The target is the phage tail tube protein from Chitinophaga.

Target sequence: MAGKARIGLKKIEFGDVAGDGGMGTALTEFGATVSDTAVLSNDSPNVTDFNIEEQTAPFFTATVDGKLSIKWSSYNVEPAALVRVKGGTVTVDASGNNTWNKPADTPNIEVSCKVTMKDGTIIQIPRGNITAVFQWNLQKNKLAQVDLTLYALLPTKDNTPEISITTPS

Starting minibinder sequence: SDDEVESLEVGQSPLERRKGIVRVKGKLKNITFEAIVKKNKLIFEKILNEKGEKAKFSKKQKEIILRKARKILEVLGYPNVEVV

Backbone model:
Amino acid sequence: MAGKARIGLKKIEFGDVAGDGGMGTALTEFGATVSDTAVLSNDSPNVTDFNIEEQTAPFFTATVDGKLSIKWSSYNVEPAALVRVKGGTVTVDASGNNTWNKPADTPNIEVSCKVTMKDGTIIQIPRGNITAVFQWNLQKNKLAQVDLTLYALLPTKDNTPEISITTPS
Amino acid sequence: SDDEVESLEVGQSPLERRKGIVRVKGKLKNITFEAIVKKNKLIFEKILNEKGEKAKFSKKQKEIILRKARKILEVLGYPNVEVV
């Protein structure tokens, strides 16, 4: 059967990279995913031709793959959730109130990520750099949100692909 | 009340995250502590009284601290932590 359309996000889970540098197993959702925001994309490759006078076709072509990323947004701005994607600490007072404390230096946070589609397609990224940007809406009737970006990296475990996509039969 | 934890701070550096370590710091009844979560165990590295002298927590006190940190640890991916 020729290619099926793949539709619908079911969930995005991430967590610590495995100790051997491979796909982590303790993955959980960030939660509260904003509808229609999740995109897996690959930037266009950068292509450079090197030409010589003896021919009109390029002598050599250098191609560098673009970045592979998963982007999505979330309404979850809870202090502990922010530590997962921005680092820092959570302070708990005697009443149980939580405060997120931004770290002095922006950390490099690496995670494993598993995307499950409604049709059963599973996308796995064993090692990715996750970053988060606030969109804190201070206006009435608007929700604060966090925009998440995961850039795929080459795993440190030998013979482990940057991305794997498993489709149901 | 058993809510005698005066302050609690939970965090992780990128290096600690790769090692599966969470840092937990705080103060219980004027006793300052620094602990880590490693291999699902809350391990106290430093416990100092008001005078800066080495002190100890009972198992009950350790459980009070863990209970206060429980939800944050769950969000960070450490739901099954026990006291030693």

All structures and outcomes here come from computer prediction, and none is a laboratory measurement.

## Trial 1: Val10, Lys68, Ile72, Tyr78

What happens when the binder takes alanine in place of Val10, tyrosine in place of Lys68, tryptophan in place of Ile72 and lysine in place of Tyr78? On the target, Val10 pairs backbones with Val90, Lys68 contacts Val92 and Ala94, Ile72 rests against Ala80 and Val90, and Tyr78 hydrogen-bonds to Asp16.

Prediction: The variant badly underperforms the starting design in silico and cannot be placed reliably. Tryptophan may crowd the site, but no swap can be singled out.

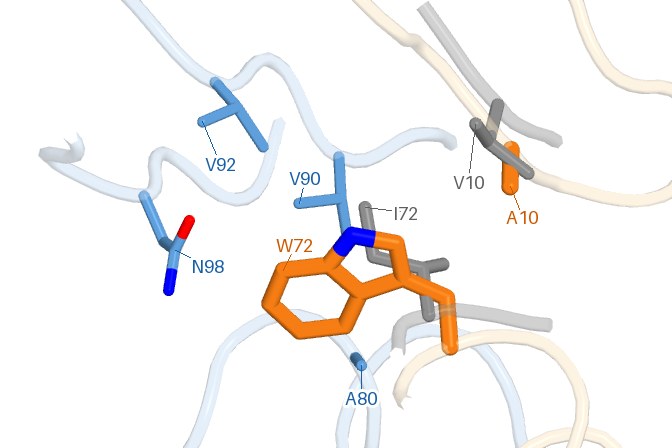
Tryptophan in place of Ile72 and alanine in place of Val10 near target Ala80, Val90 and Val92, with old side chains gray, new ones orange and target residues blue. Throughout, dashed lines are the polar contacts of just the one model drawn; the text goes by what most predictions agree on, which may be fewer bonds.

## Trial 2: Gln12

How does the binder fare with arginine in place of Gln12, a loop residue that grazes the target's Gly88?

Prediction: The swap is computed to be favorable, giving a new lead. Arg12 forms a salt bridge with target Asp16, which probably outweighs the binder's Arg17 losing its packing against target Arg84.

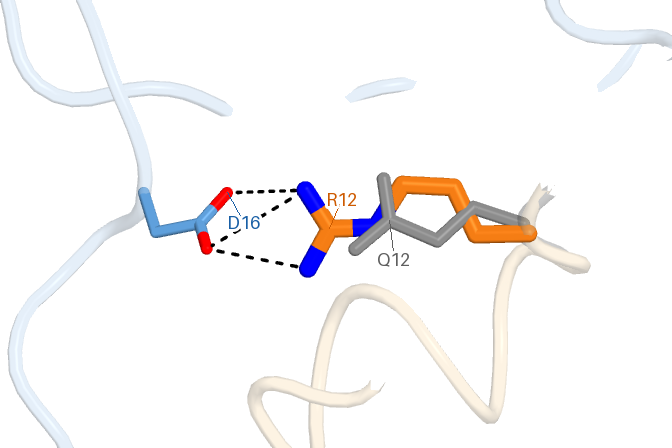
Arginine in place of Gln12, with target Asp16.

## Trial 3: Ser7

Ser7, in the binder's first strand, lightly touches target Val92. What does leucine in place of Ser7 do?

Prediction: It falls far below the current lead in silico, with no dependable pose. Leucine ought to suit a valine neighbor, and the contacts do not explain the loss in this sequence.

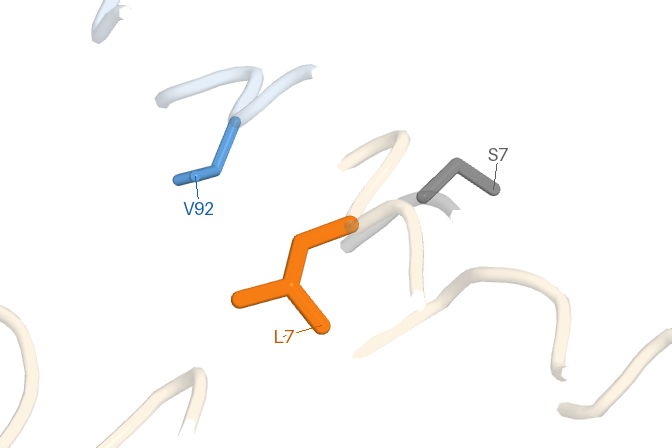
Leucine in place of Ser7, with target Val92.

## Trial 4: Gly11

What follows from valine in place of Gly11, a binder strand residue that skims target Gly88 and Thr89?

Prediction: The swap is computed to be strongly unfavorable, and the binder's position becomes uncertain. A branched side chain may not fit here, or the backbone may need glycine's flexibility.

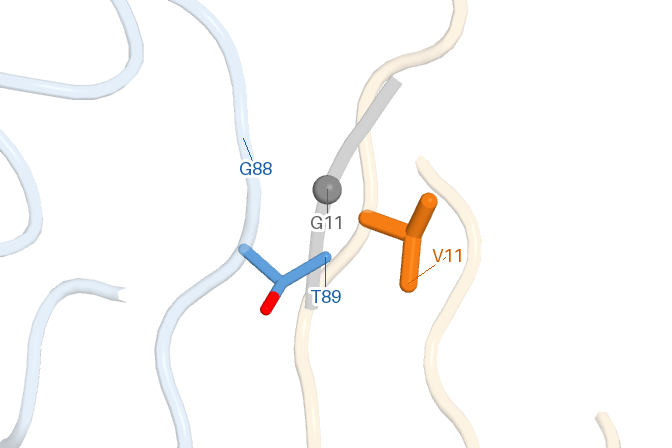
Valine in place of Gly11, with target Gly88 and Thr89.

## Trial 5: Leu8, Glu9, Lys68, Leu76

How does the binder respond to phenylalanine in place of Leu8, isoleucine in place of Glu9, leucine in place of Lys68 and lysine in place of Leu76? Leu8 pairs backbones with target Val92, which it and Lys68 both lean against. Glu9 hydrogen-bonds to target Thr89, and Leu76 contacts target Val83.

Prediction: This set greatly underperforms in silico and yields no trustworthy complex. A charge beside nonpolar Val83 could be costly, although any of the swaps may be responsible.

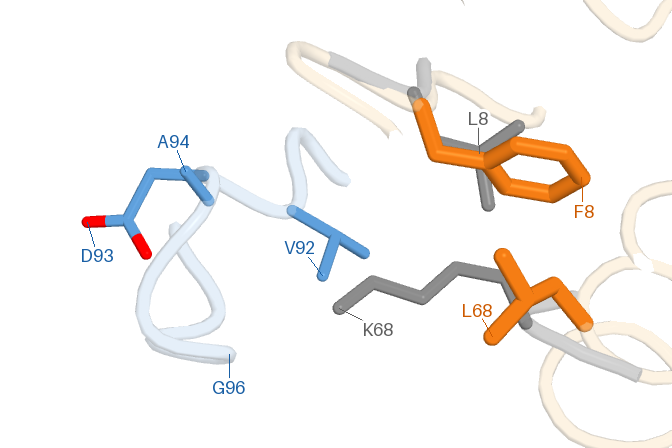
Phenylalanine in place of Leu8 and leucine in place of Lys68, overlaid on the earlier pose near target Val92, Asp93 and Ala94.

## Trial 6: Arg17

In the binder's first helix, Arg17 hydrogen-bonds to the backbone of target Val83 and Arg84 and lies against Ile109. What comes of tyrosine in place of Arg17?

Prediction: The result is computed to be unfavorable. Tyr17 keeps the Val83 bond and contacts target Gly87 and Ile109, but loses the Arg84 bond. Arginine, with several hydrogen-bond donors, probably suits the end of this target helix better.

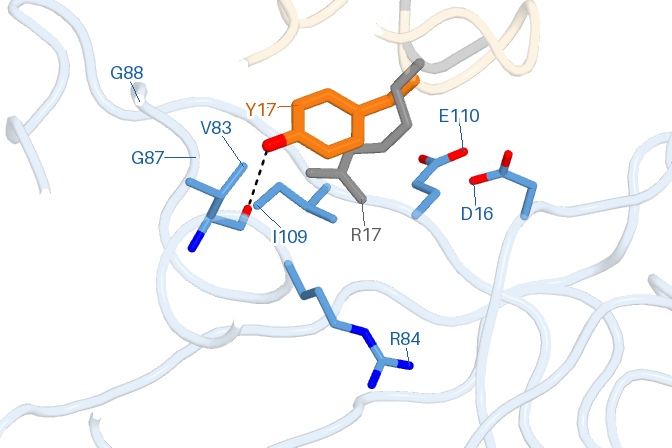
Tyrosine in place of Arg17, with target Val83, Arg84, Gly87 and Ile109.

## Trial 7: Val10

The binder's Val10 pairs backbones with target Val90. What is the effect of glutamine in place of Val10?

Prediction: Glutamine underperforms by a wide margin in silico, leaving the pose unresolved. It could make the same backbone bonds, so valine may matter for its strand preference or its nonpolar shape.

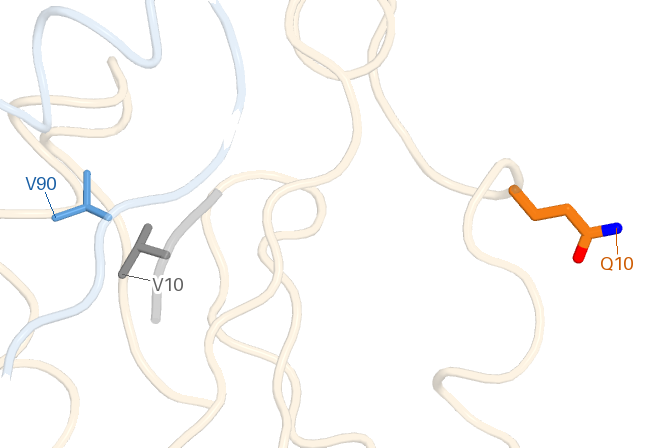
Glutamine in place of Val10, overlaid on the earlier pose beside target Val90.

## Trial 8: Asp3, Ser7, Lys68, Val75

What if the binder carries lysine in place of Asp3, phenylalanine in place of Ser7, methionine in place of Lys68 and glutamine in place of Val75? Asp3 has no lasting target contact. Ser7 brushes target Val92, Lys68 rests on it, and Val75 sits against target Ala80 and Ala81.

Prediction: Together the swaps are computed to be very unfavorable, and no reliable arrangement emerges. Polar glutamine may suit the alanine patch poorly, but its effect is not isolated.

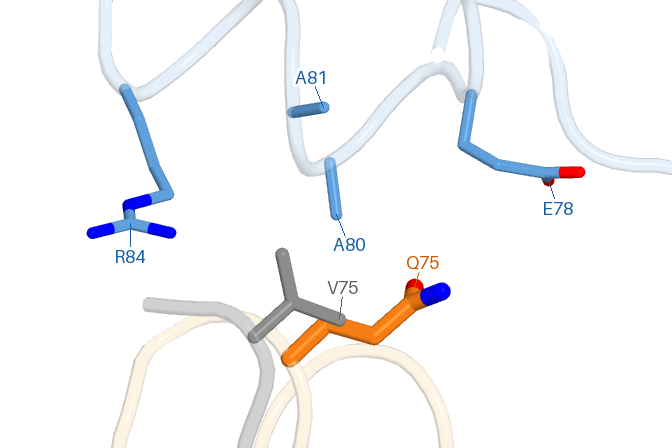
Glutamine in place of Val75, with target Glu78, Ala80, Ala81 and Arg84.

## Trial 9: Tyr78

The binder's loop residue Tyr78 hydrogen-bonds to target Asp16. How does phenylalanine in place of Tyr78 compare?

Prediction: Phenylalanine outperforms tyrosine in silico and joins the current lead. Phe78 loses the hydrogen bond and only grazes Asp16. The hydroxyl may be dispensable with the binder's Arg12 engaging Asp16, though the contacts do not explain the gain.

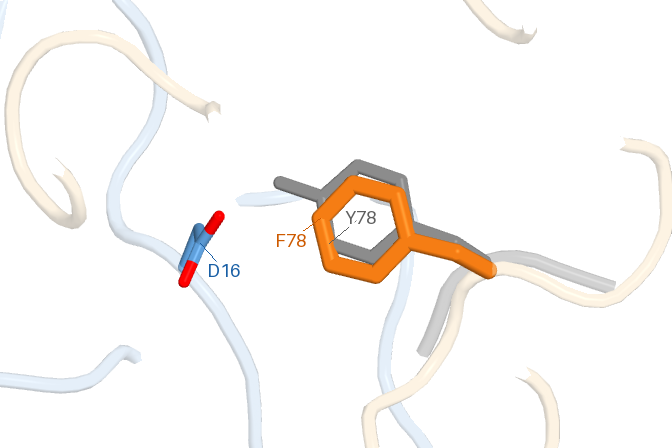
Phenylalanine in place of Tyr78, with target Asp16.

## Trial 10: Arg17 with Phe78 present

The binder's Arg17 still reaches target Ile109 and the backbone of Val83 and Arg84. What does tyrosine in place of Arg17 do now?

Prediction: This time the computed effect is strongly unfavorable. Tyr17 keeps the Ile109 contact but neither hydrogen bond. A new backbone bond between the binder's Arg12 and target Gly88 apparently cannot compensate.

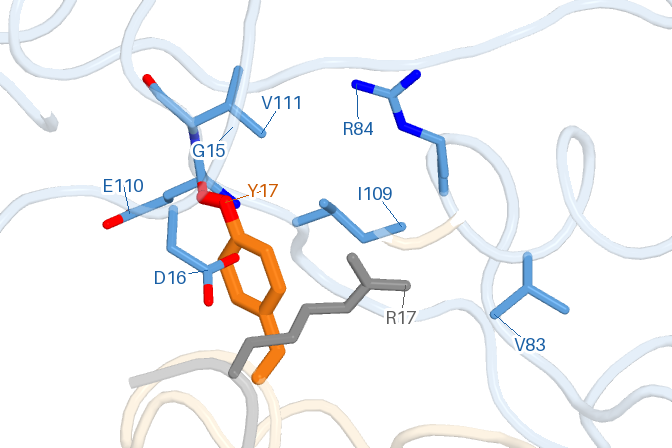
Tyrosine in place of Arg17, with target Asp16, Val83, Arg84 and Ile109.

## Trial 11: Glu9

The binder's Glu9 lies against target Thr89 and hydrogen-bonds to it. What results from phenylalanine in place of Glu9?

Prediction: The variant underperforms the current lead in silico. Phe9 contacts target Thr91 instead of Thr89, and the binder's Lys68 gains contact with target Val92. The large ring may fit poorly over Thr89.

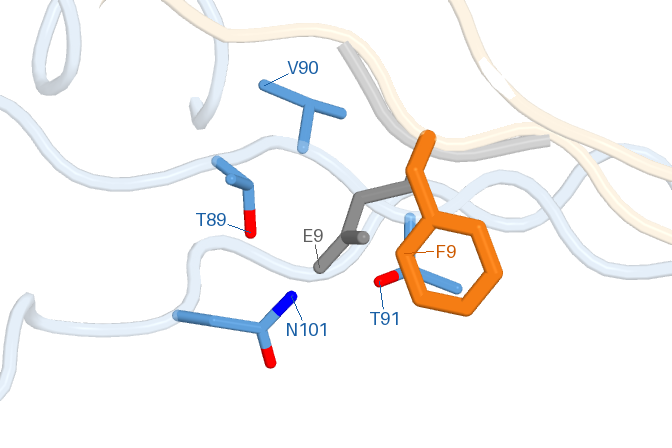
Phenylalanine in place of Glu9, with target Thr89, Val90 and Thr91.

## Trial 12: Arg12, Pro14, Ile72, Pro79

How does the binder do with glutamate in place of Arg12, glycine in place of Pro14, threonine in place of Ile72 and phenylalanine in place of Pro79? On the target, Arg12 pairs with Asp16, Pro14 meets Pro107, and Ile72 contacts Ala80 and Val90. Pro79 makes no consistent contact.

Prediction: The combination is computed to be highly unfavorable. Glu12 loses the salt bridge, Gly14 loses Pro107 and Thr72 keeps only Val90, while Phe79 reaches target Thr28. Reversing the charge near Asp16 is a plausible cause, though not a separable one.

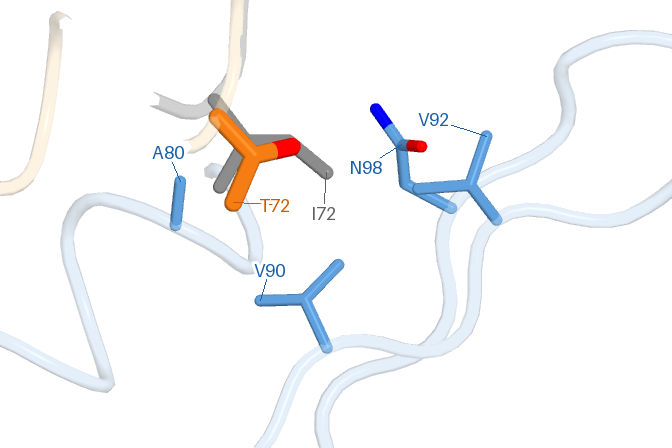
Threonine in place of Ile72, with target Ala80, Val90, Val92 and Asn98.

## Trial 13: Ile72

Ile72, in the binder's second helix, contacts target Ala80 and Val90. What about valine in place of Ile72?

Prediction: This design outperforms the current lead in silico and replaces it. Val72 keeps both contacts. The binder's Glu6 gains a backbone bond to target Ala94, and Lys68 reaches target Val92 and the Asp93 backbone. A smaller nonpolar residue may let the binder settle closer, although those added contacts also appear in trial 12 and cannot be the whole explanation.

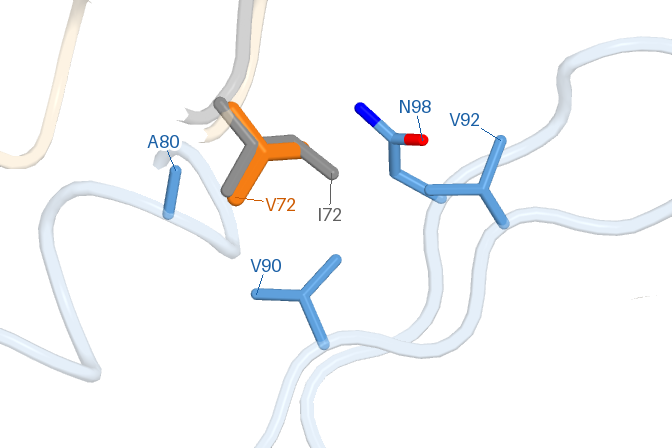
Valine in place of Ile72, with target Ala80, Val90, Val92 and Asn98.

## Trial 14: Asp3, Ser7, Glu9, Val75

What happens with lysine in place of Asp3, leucine in place of Ser7, alanine in place of Glu9 and isoleucine in place of Val75? The binder's Asp3 has no stable partner, and Ser7 skims target Thr91, Val92 and Asp93. Glu9 hydrogen-bonds to target Thr89, while Val75 covers target Ala80 and Ala81.

Prediction: The set is computed to be favorable, and all its swaps enter the current lead. Leu7 takes over from Leu8 in pairing with and lying against target Val92, while Leu8 now bonds to Thr91. Lys3 brushes Ala94, Ala9 still touches Thr89, and Ile75 extends to target Glu78. The strand seems to have realigned, which may explain why Leu7 is tolerated here but not in trial 3. No single swap can take the credit.

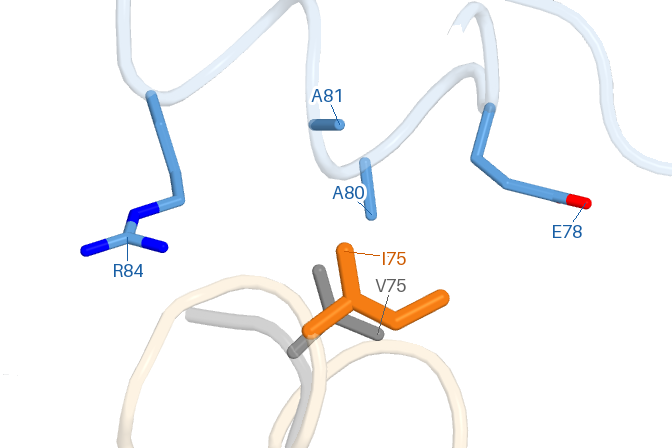
Isoleucine in place of Val75, with target Glu78, Ala80, Ala81 and Arg84.

## Trial 15: Ala9, Arg12, Val72, Leu76

How does the binder fare with methionine in place of Ala9, serine in place of Arg12, isoleucine in place of Val72 and asparagine in place of Leu76? On the target, Ala9 meets Thr89, Arg12 pairs with Asp16, Val72 now only grazes Ala80, Val90, Val92 and Asn98, and Leu76 contacts Ala80 and Val83.

Prediction: In silico the variant severely underperforms, and its placement is uncertain. Serine cannot form the salt bridge, and asparagine brings polarity to a nonpolar patch, so several swaps may contribute.

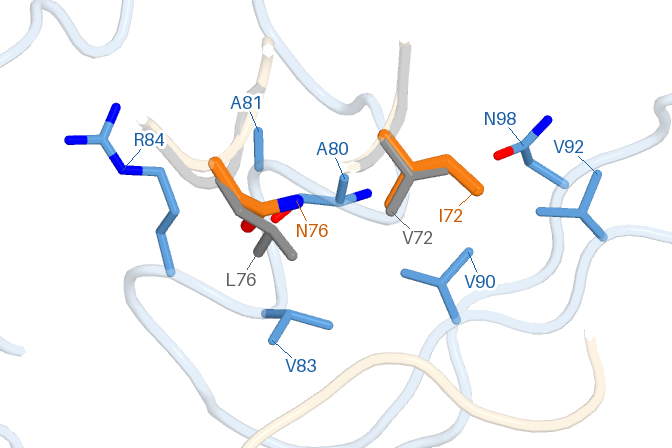
Asparagine in place of Leu76 and isoleucine in place of Val72, overlaid on the earlier pose near target Ala80, Val83 and Val90.

## What the predictions favor

The best design comes from trial 14 and carries Lys3, Leu7, Ala9, Arg12, Val72, Ile75 and Phe78. It far outperforms the starting design in silico, with a confidently modelled interface.

Final sequence: SDKEVELLAVGRSPLERRKGIVRVKGKLKNITFEAIVKKNKLIFEKILNEKGEKAKFSKKQKEIILRKARKVLEILGFPNVEVV

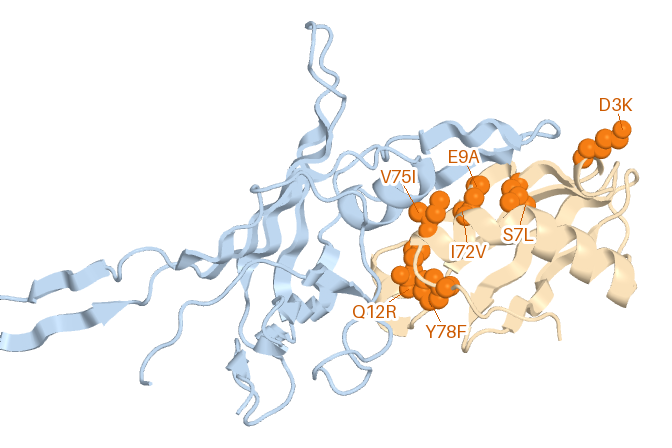
The final complex, with the target pale blue, the binder pale orange and side chains that differ from the start as orange spheres.

The predictions favor a binder strand that pairs with the target's Val90 to Val92 segment, with valine at binder position 10 and glycine at 11. Leu7 and Ala9 work within a group of swaps, but leucine at 7 is unfavorable when tried alone.

Along the binder's second helix, modest nonpolar side chains are preferred: valine at 72, and Ile75 and Leu76 against the target's Ala80, Ala81 and Val83 patch. Lys68 bonds to the backbone of target Asp93 and Ala94, though it is never tested alone. Binder position 78 does better with phenylalanine than tyrosine.

Arginines supply the main polar anchors, with Arg12 facing target Asp16 and Arg17 bonding to the backbone of target Val83 and Arg84. The clearest things to avoid in the binder are phenylalanine at 9, glutamine at 10, valine at 11 and tyrosine at 17. Polar residues at 72, 75 or 76 also look risky, but that evidence comes only from combined swaps.